Nanobody swaps against a Legionella geestiana nuclease

The target is a nuclease from Legionella geestiana, or possibly one domain of it. The site spans its N-terminal strand, neighbouring helices and a loop near the C-terminal end, mixing hydrophobic patches with acidic side chains.

Target sequence: MTAPVYWVYILECENDSLYTGYTTNLLRRFEEHKRGIRCRYTRSFKPRAIAGAWYTEDRGQALSMERFLKSLGKAQKLAFITAPERLVEHFAHRGPVLIWEERDRQEVENGTQGMAGE

Starting nanobody: EVQLVESGGGLVQAGGFLRLSCELRGSISSNSGSAWFRQAPGKEREFVAGMRRYTAYAEFVKGRFTISRDNAKSTVYLQMSSLKPEDTAIYFCARWTLRRVGDNFTLTKYWGRGTQVTVSS

Co-folded model of the target and the binder:
Amino acid sequence: MTAPVYWVYILECENDSLYTGYTTNLLRRFEEHKRGIRCRYTRSFKPRAIAGAWYTEDRGQALSMERFLKSLGKAQKLAFITAPERLVEHFAHRGPVLIWEERDRQEVENGTQGMAGE
Amino acid sequence: EVQLVESGGGLVQAGGFLRLSCELRGSISSNSGSAWFRQAPGKEREFVAGMRRYTAYAEFVKGRFTISRDNAKSTVYLQMSSLKPEDTAIYFCARWTLRRVGDNFTLTKYWGRGTQVTVSS
């Protein structure tokens, strides 16, 4: 079965700050951040990378996670970036929360290899 | 076609042990995750344990259960110990993968049919 997902993410920005956001399309939103679209903060301090991301099928859970992460200082955010399973365990009682891994960027639809652009 | 087949459930006394198995029949992306969920009568399905790169456990597990896998047998296990009557439920194996569709991602999930665990006091 296939379902949409909701993302909560932390960006590492050029000024070494950490930015927390929520989206329904992680890669498109990251490209928007890189171009300074719809976020004043990352217009001023461009992102270098997605430092961590989590996803869930439960929109309310994702919004709760975003609020939680936004309430944290840099050191606390770095702790979750280093041990992302701890955020999963913090919210797991409300349903499955999954961790983005960089190799997920390269996944393609079943039956399609994504050969374009190679 | 992906098929998940659970086994190892049954009736056990409180304080006892069970080992649940979940065999994958078919092929799935190498980046897929594995998990166990449970559902007691009248309750919603709840997360028990999961693994992909790391392991994570629900708080109620409190060190009593261990998720593991044997890649050669395409099988994921849930070793349960110190079982309590409140652990009585149908236990479901799940696999899922994050798939790129166009410029976005969707979550594809596969579920087993479940195996009954009953813990008597």
């Amino acid at each position: 079965m296939t379902a949409p997902v909701y993302w909560v993410y932390i960006l590492e920005c050029e000024n070494d700050s950490l930015y927390t956001g929520y989206t329904t399309n992680l890669l498109r939103r990251f490209e928007e951040h890189k171009r300074g679209i719809r976020c004043r903060y990352t217009r001023s301090f461009k992102p270098r990378a997605i430092a961590g991301a989590w996803y869930t099928e439960d929109r309310g859970q994702a919004l709760s996670m975003e609020r939680f992460l936004k309430s944290l200082g840099k050191a606390q955010k770095l702790a979750f970036i280093t041990a992302p399973e701890r955020l999963v365990e913090h919210f797991a009682h409300r349903g499955p929360v999954l961790i983005w891994e960089e190799r997920d960027r390269q996944e393609v639809e079943n039956g399609t290899q994504g050969m374009a652009g190679e | 076609e992906v098929q998940l087949v659970e086994s190892g459930g049954g009736l056990v006394q409180a304080g006892g042990f069970l080992r649940l198995s979940c065999e994958l029949r078919g092929s799935i992306s190498s980046n897929s995750g594995s998990a166990w969920f449970r559902q007691a009568p009248g309750k919603e399905r709840e997360f028990v344990a999961g693994m992909r790169r790391y392991t994570a456990y629900a708080e109620f597990v409190k060190g009593r259960f261990t998720i593991s896998r044997d890649n050669a047998k395409s099988t994921v296990y849930l070793q349960m110990s110190s079982l309590k009557p409140e652990d009585t439920a149908i236990y479901f194996c799940a696999r899922w993968t994050l798939r790129r569709v166009g410029d976005n991602f969707t979550l594809t999930k596969y579920w087993g049919r479940g195996t009954q665990v009953t813990v008597s006091s």

Numbering is sequential along each chain, not by an antibody scheme. All structures and outcomes here are computed, and none is measured. Each mutant is built on, and compared with, the best design so far.

1. Q: What does R52K+W96K do?
A: It ranks lower. In the binder's CDR2, Lys52 keeps arginine's salt bridge to target Asp104. In CDR3, Trp96 rests on target Leu98, whereas Lys96 pairs with target Glu57. The binder shifts, losing some contacts and gaining others, with no clear cause for the decline.

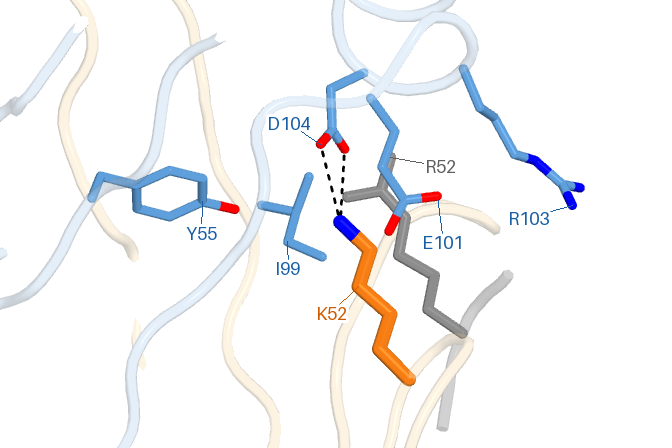
R52K near target Glu101 and Asp104, with the old side chain gray, the new one orange and target residues blue. Only one of the repeated predictions is pictured each time, with dashes for its possible hydrogen bonds; only those that persist from model to model count as bonds in the text.

2. Q: How does Y57H+L98Y+D103W+T106Y fare?
A: It ranks far lower, with no reliable binding pose. Beforehand, CDR2's Tyr57 only grazes the target, while in CDR3 Leu98 sits against target Trp7, Tyr55 and Trp100, Asp103's backbone bonds to target Asn25, and Thr106 touches target Thr2. Three bulky aromatics may overcrowd this loop.

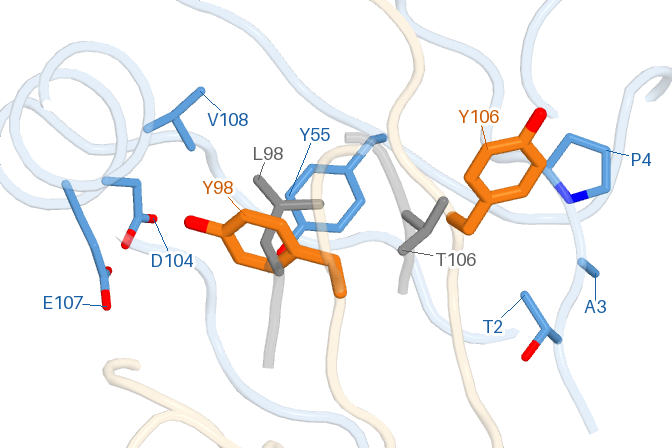
L98Y and T106Y near target Thr2, Ala3 and Tyr55.

3. Q: What comes of L98P+K109R?
A: Predicted affinity falls sharply, and no convincing complex forms. Arginine preserves the charge with which CDR3's Lys109 pairs with target Glu57. Proline seems the likelier problem, since it restricts the backbone and lacks leucine's reach toward the target's aromatic patch.

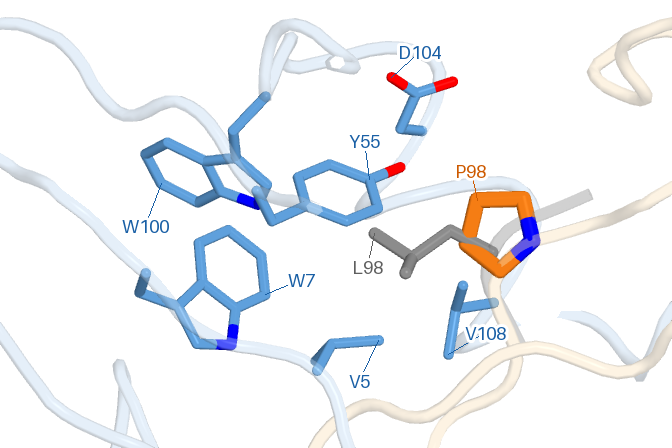
L98P near target Trp7, Tyr55 and Trp100.

4. Q: And Y54V+R100D?
A: The pair is predicted to be severely damaging, leaving the pose uncertain. CDR2's Tyr54 lies against target Glu85 and Ile99, which the shorter valine may cover poorly. R100D puts a negative charge in CDR3 near target Glu109, possibly adding repulsion.

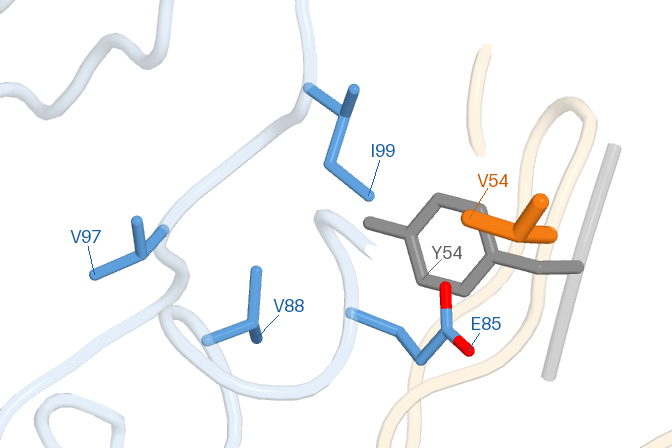
Y54V near target Glu85, Val88 and Ile99.

5. Q: What happens with N31G+Y57M?
A: Predicted affinity is lower. CDR1's Asn31 brushes target Asp104 and Glu107, while glycine makes no lasting contact. Binder Met57, like the tyrosine, only skims target Glu89. Binder Asp103 also loses its backbone bond to target Asn25, so the cost may be indirect.

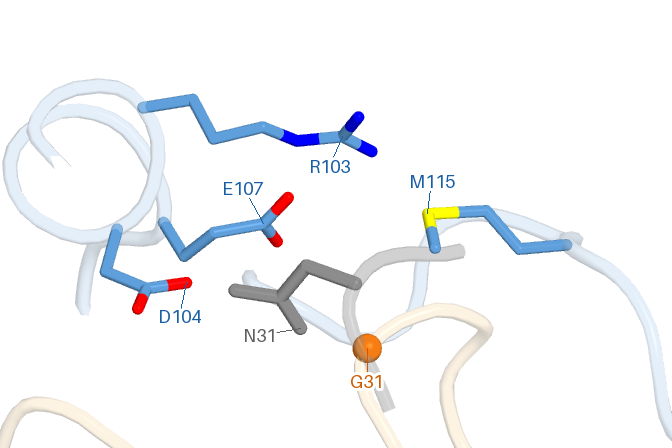
N31G near target Asp104 and Glu107.

6. Q: Where does R52K+A56Q land?
A: It comes out ahead in the prediction, and both CDR2 swaps carry forward. Lys52 retains the salt bridge to target Asp104. Ala56 touches target Val88 and Glu89, while the longer Gln56 lies along target Val88, Ala92 and Pro96 and hydrogen-bonds to the Val97 backbone. In the shifted pose, binder Tyr54 also bonds to the target's Ile99 backbone. Glutamine plausibly helps by combining packing with a polar tip.

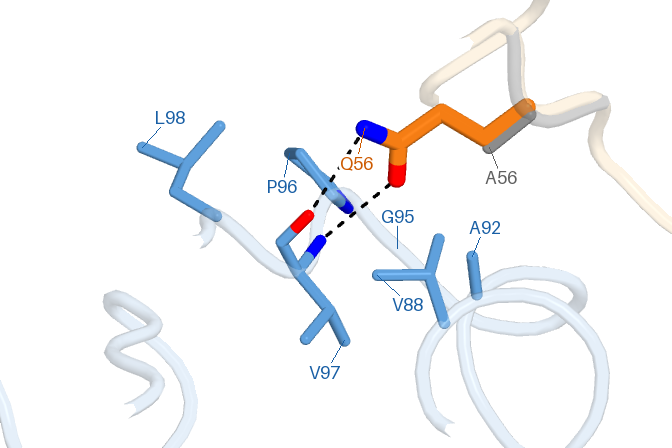
A56Q near target Val88, Ala92, Pro96 and Val97, with the old binder laid onto the new pose.

7. Q: What is the effect of Y57E+A58S+L98R+N104T?
A: The mutant ranks much lower and has no dependable pose. CDR2's Tyr57 and Ala58 have only glancing contacts to lose. In CDR3, however, a charged arginine replaces the leucine against target Trp7 and Tyr55, and threonine replaces an asparagine bonded to the target's Thr24 backbone. Either could be costly.

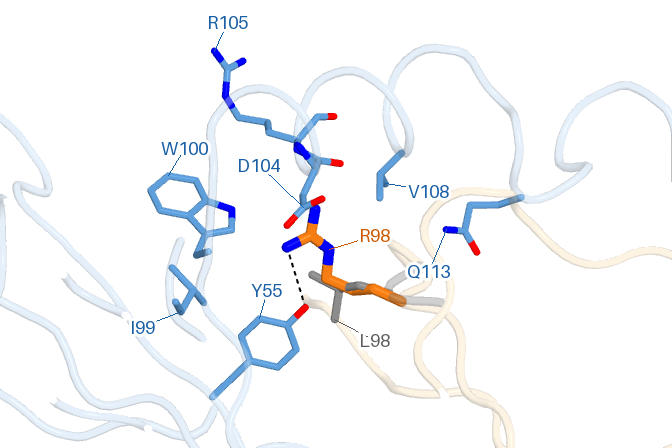
L98R near target Tyr55, Trp100 and Asp104.

8. Q: How about A58Y+E59Q?
A: It comes out far behind in the prediction. In CDR2, Tyr58 loses alanine's faint contact with target His93, and Gln59 lacks the backbone bond that Glu59 makes to that residue. The binder moves, and its Tyr54 leaves target Glu85. Glutamine could make the same backbone bond, so the loss probably reflects altered loop placement.

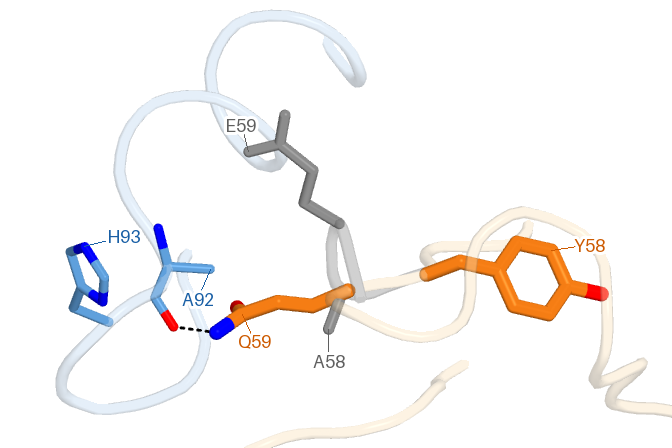
E59Q and A58Y near target Ala92 and His93, with the old binder laid onto the new pose.

9. Q: What does Q56W+G102R change?
A: Predicted affinity falls. Binder Trp56 touches target Val88 and Leu98 but gives up glutamine's contacts with Ala92 and Pro96 and its bond to Val97. CDR3 position 102 makes no stable contact either way, suggesting that the lost glutamine matters more.

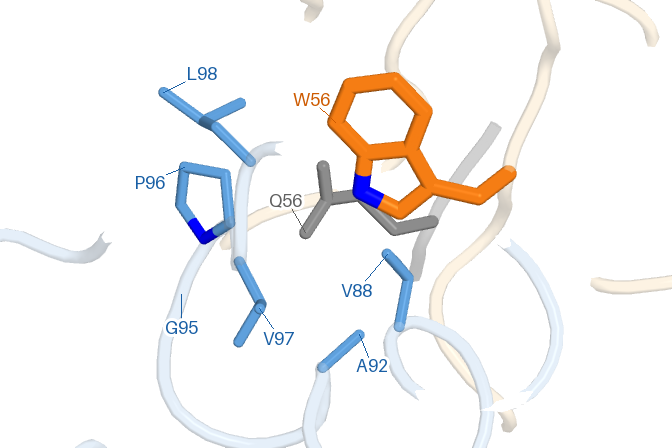
Q56W near target Val88, Val97 and Leu98.

10. Q: How does Y54M+L98F compare?
A: It ranks far lower. Binder Met54 keeps target Glu85 and Val88 but loses Ile99. Binder Phe98 adds target Trp100 and Asp104 to leucine's contacts, yet binder Leu107 lifts off target Leu98. The larger ring may disturb CDR3's fit despite touching more.

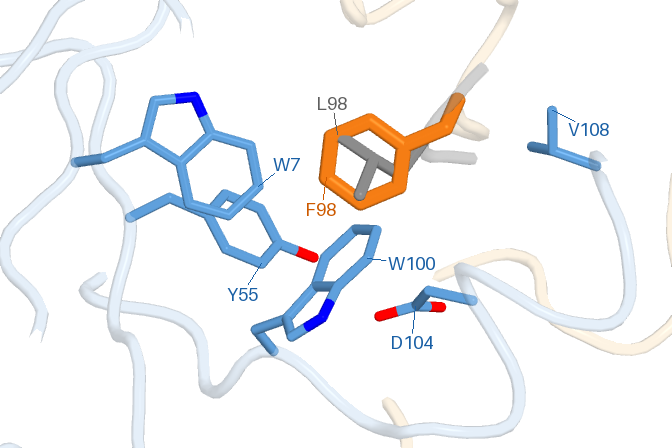
L98F near target Trp7, Tyr55, Trp100 and Asp104.

11. Q: What follows from Q56L+L98K?
A: Predicted affinity is much lower, and no credible pose emerges. Binder Leu56 cannot make glutamine's side-chain hydrogen bond to target Val97, while binder Lys98 brings a charge to the aromatic patch. Both may contribute.

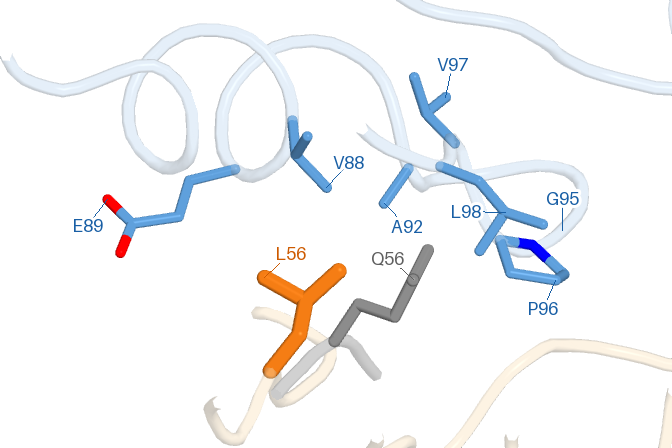
Q56L near target Val88, Pro96 and Val97.

12. Q: What about Y54I+K109H?
A: The pair is predicted to be tolerated, but is not carried forward. Binder Ile54 holds target Glu85 and Val88 while releasing Ile99. Binder His109 trades lysine's salt bridge with target Glu57 for a hydrogen bond and loses the backbone bond to target Met1. Neither original side chain appears indispensable.

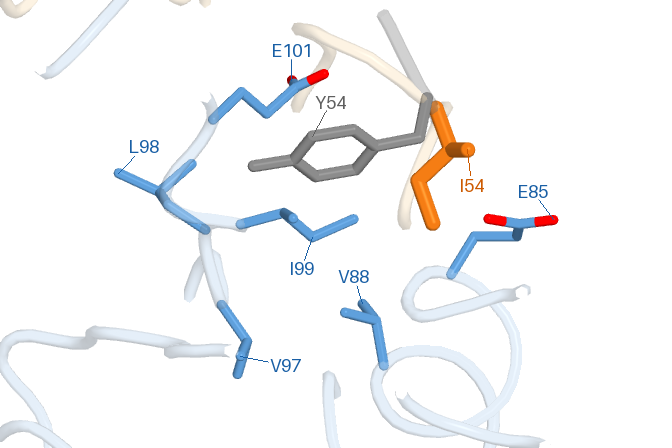
Y54I near target Glu85, Val88 and Ile99.

13. Q: How does R53S+W96K+T108E+K109T turn out?
A: Predicted affinity rises sharply, and all four swaps carry forward. CDR2's Ser53 gives up arginine's salt bridges to target Glu85 and Glu101. In CDR3, Lys96 exchanges tryptophan's contact with target Leu98 for one with Pro96 and a salt bridge to Glu57. Binder Thr109 drops lysine's bridge to that glutamate but keeps the backbone bond to target Met1, and binder Glu108 settles against target Thr2. W96K also appears in mutant 1, alongside Lys109, so it may work better as Glu57's sole lysine partner, though no swap is isolated.

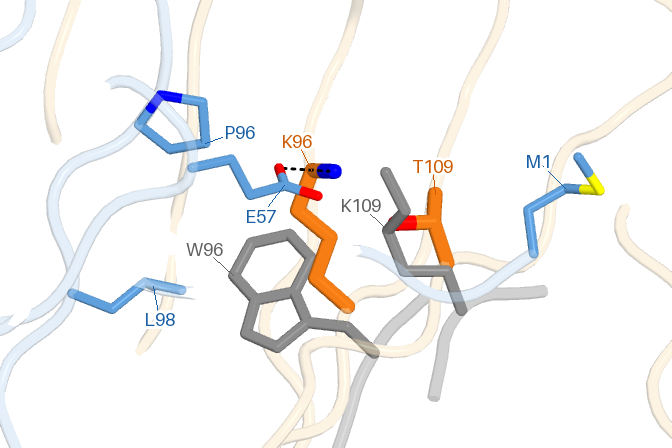
K109T and W96K near target Met1, Glu57 and Pro96.

14. Q: What does Q56A+N104P do?
A: It comes out behind in the prediction. Binder Ala56 retains only target Val88, losing the bond to Val97. Binder Pro104 loses asparagine's contacts with target Thr24 and Asn25. New hydrogen bonds from binder Lys52 and Ser53 apparently do not compensate.

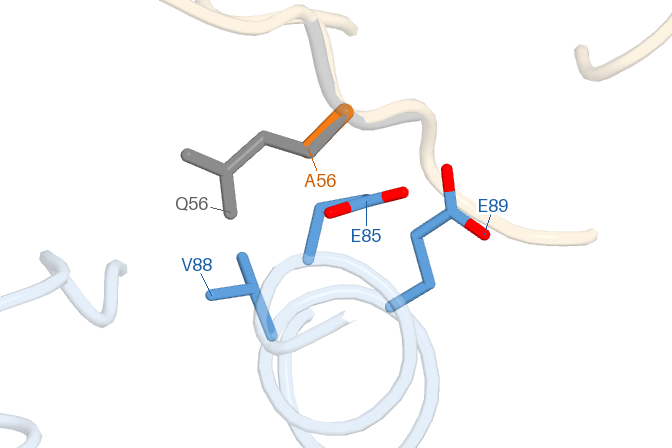
Q56A near target Glu85, Val88 and Glu89, with the old binder laid onto the new pose.

15. Q: Where does R99Q+F105Y rank?
A: It ranks about level, so the best design so far stands. CDR3 position 99 goes from no lasting contact to grazing target Val108. Binder Tyr105 keeps phenylalanine's packing on target Trp7, Leu27 and Val108, adding Trp100 and a hydrogen bond to Glu109. The extra contacts bring no evident gain.

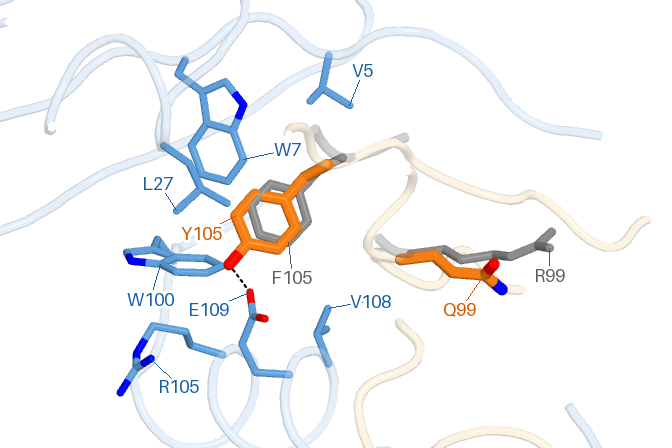
F105Y and R99Q near target Trp7, Leu27, Val108 and Glu109.

16. Q: What comes of Y54V+T106I+L107S+E108N?
A: The set is predicted to be strongly damaging. Binder Val54 keeps only target Glu85. In CDR3, Ser107 retains the backbone bond to target Ala3 and adds a bond to Glu57, but loses leucine's packing on target Val5 and Leu98. Binder Ile106 and Asn108 touch target Thr2, with Asn108 also bonding to Met1. Lost hydrophobic packing probably outweighs these additions.

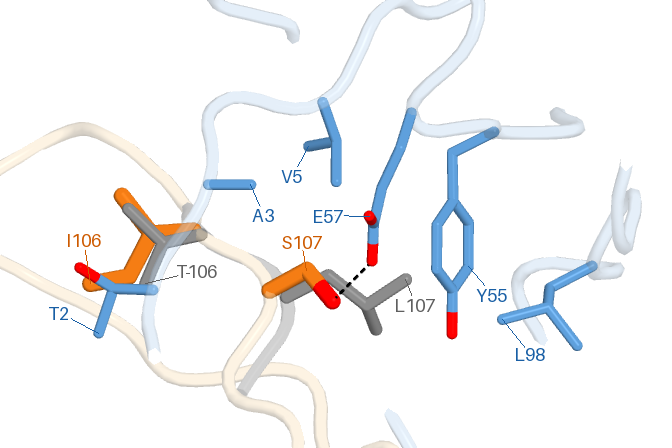
L107S and T106I near target Thr2, Ala3, Val5 and Leu98.

The overall best is mutant 13, carrying R52K+R53S+A56Q+W96K+T108E+K109T. It ranks far higher than the start, with a confidently predicted interface.

Final nanobody: EVQLVESGGGLVQAGGFLRLSCELRGSISSNSGSAWFRQAPGKEREFVAGMKSYTQYAEFVKGRFTISRDNAKSTVYLQMSSLKPEDTAIYFCARKTLRRVGDNFTLETYWGRGTQVTVSS

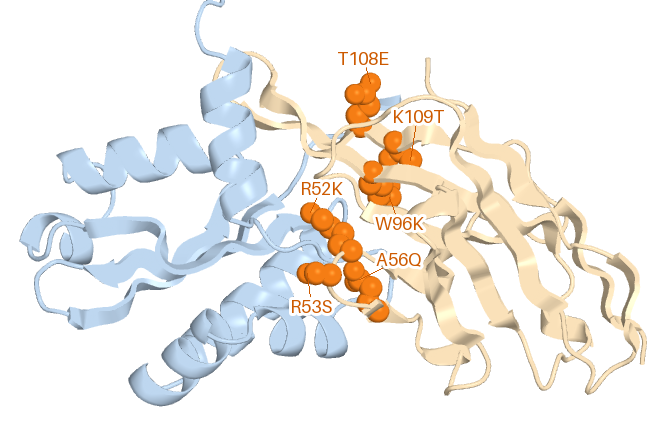
The final complex, with the target pale blue, the binder pale orange and side chains that differ from the start as orange spheres.

What does this target want from a binder? Since swaps come in groups, preferences at single positions are inferences. In CDR3, the predictions favor leucine at 98 against target Trp7 and Tyr55, an aromatic at 105, Asn104 beside target Thr24, and leucine at 107 against target Val5 and Leu98. The backbone at 107 and 109 pairs with the target's N-terminal strand, and target Glu57 seems best served by Lys96 with an uncharged residue at 109.

In CDR2, they favor a positive charge at 52 facing target Asp104, tyrosine or isoleucine at 54, and glutamine at 56 to reach the target's Val97 backbone. CDR1's Asn31 adds hydrogen bonds to target Asp104 and Glu107.

They disfavor designs with aromatic, charged or proline replacements for binder Leu98, small side chains at 54 or 107, or A58Y+E59Q beside target His93.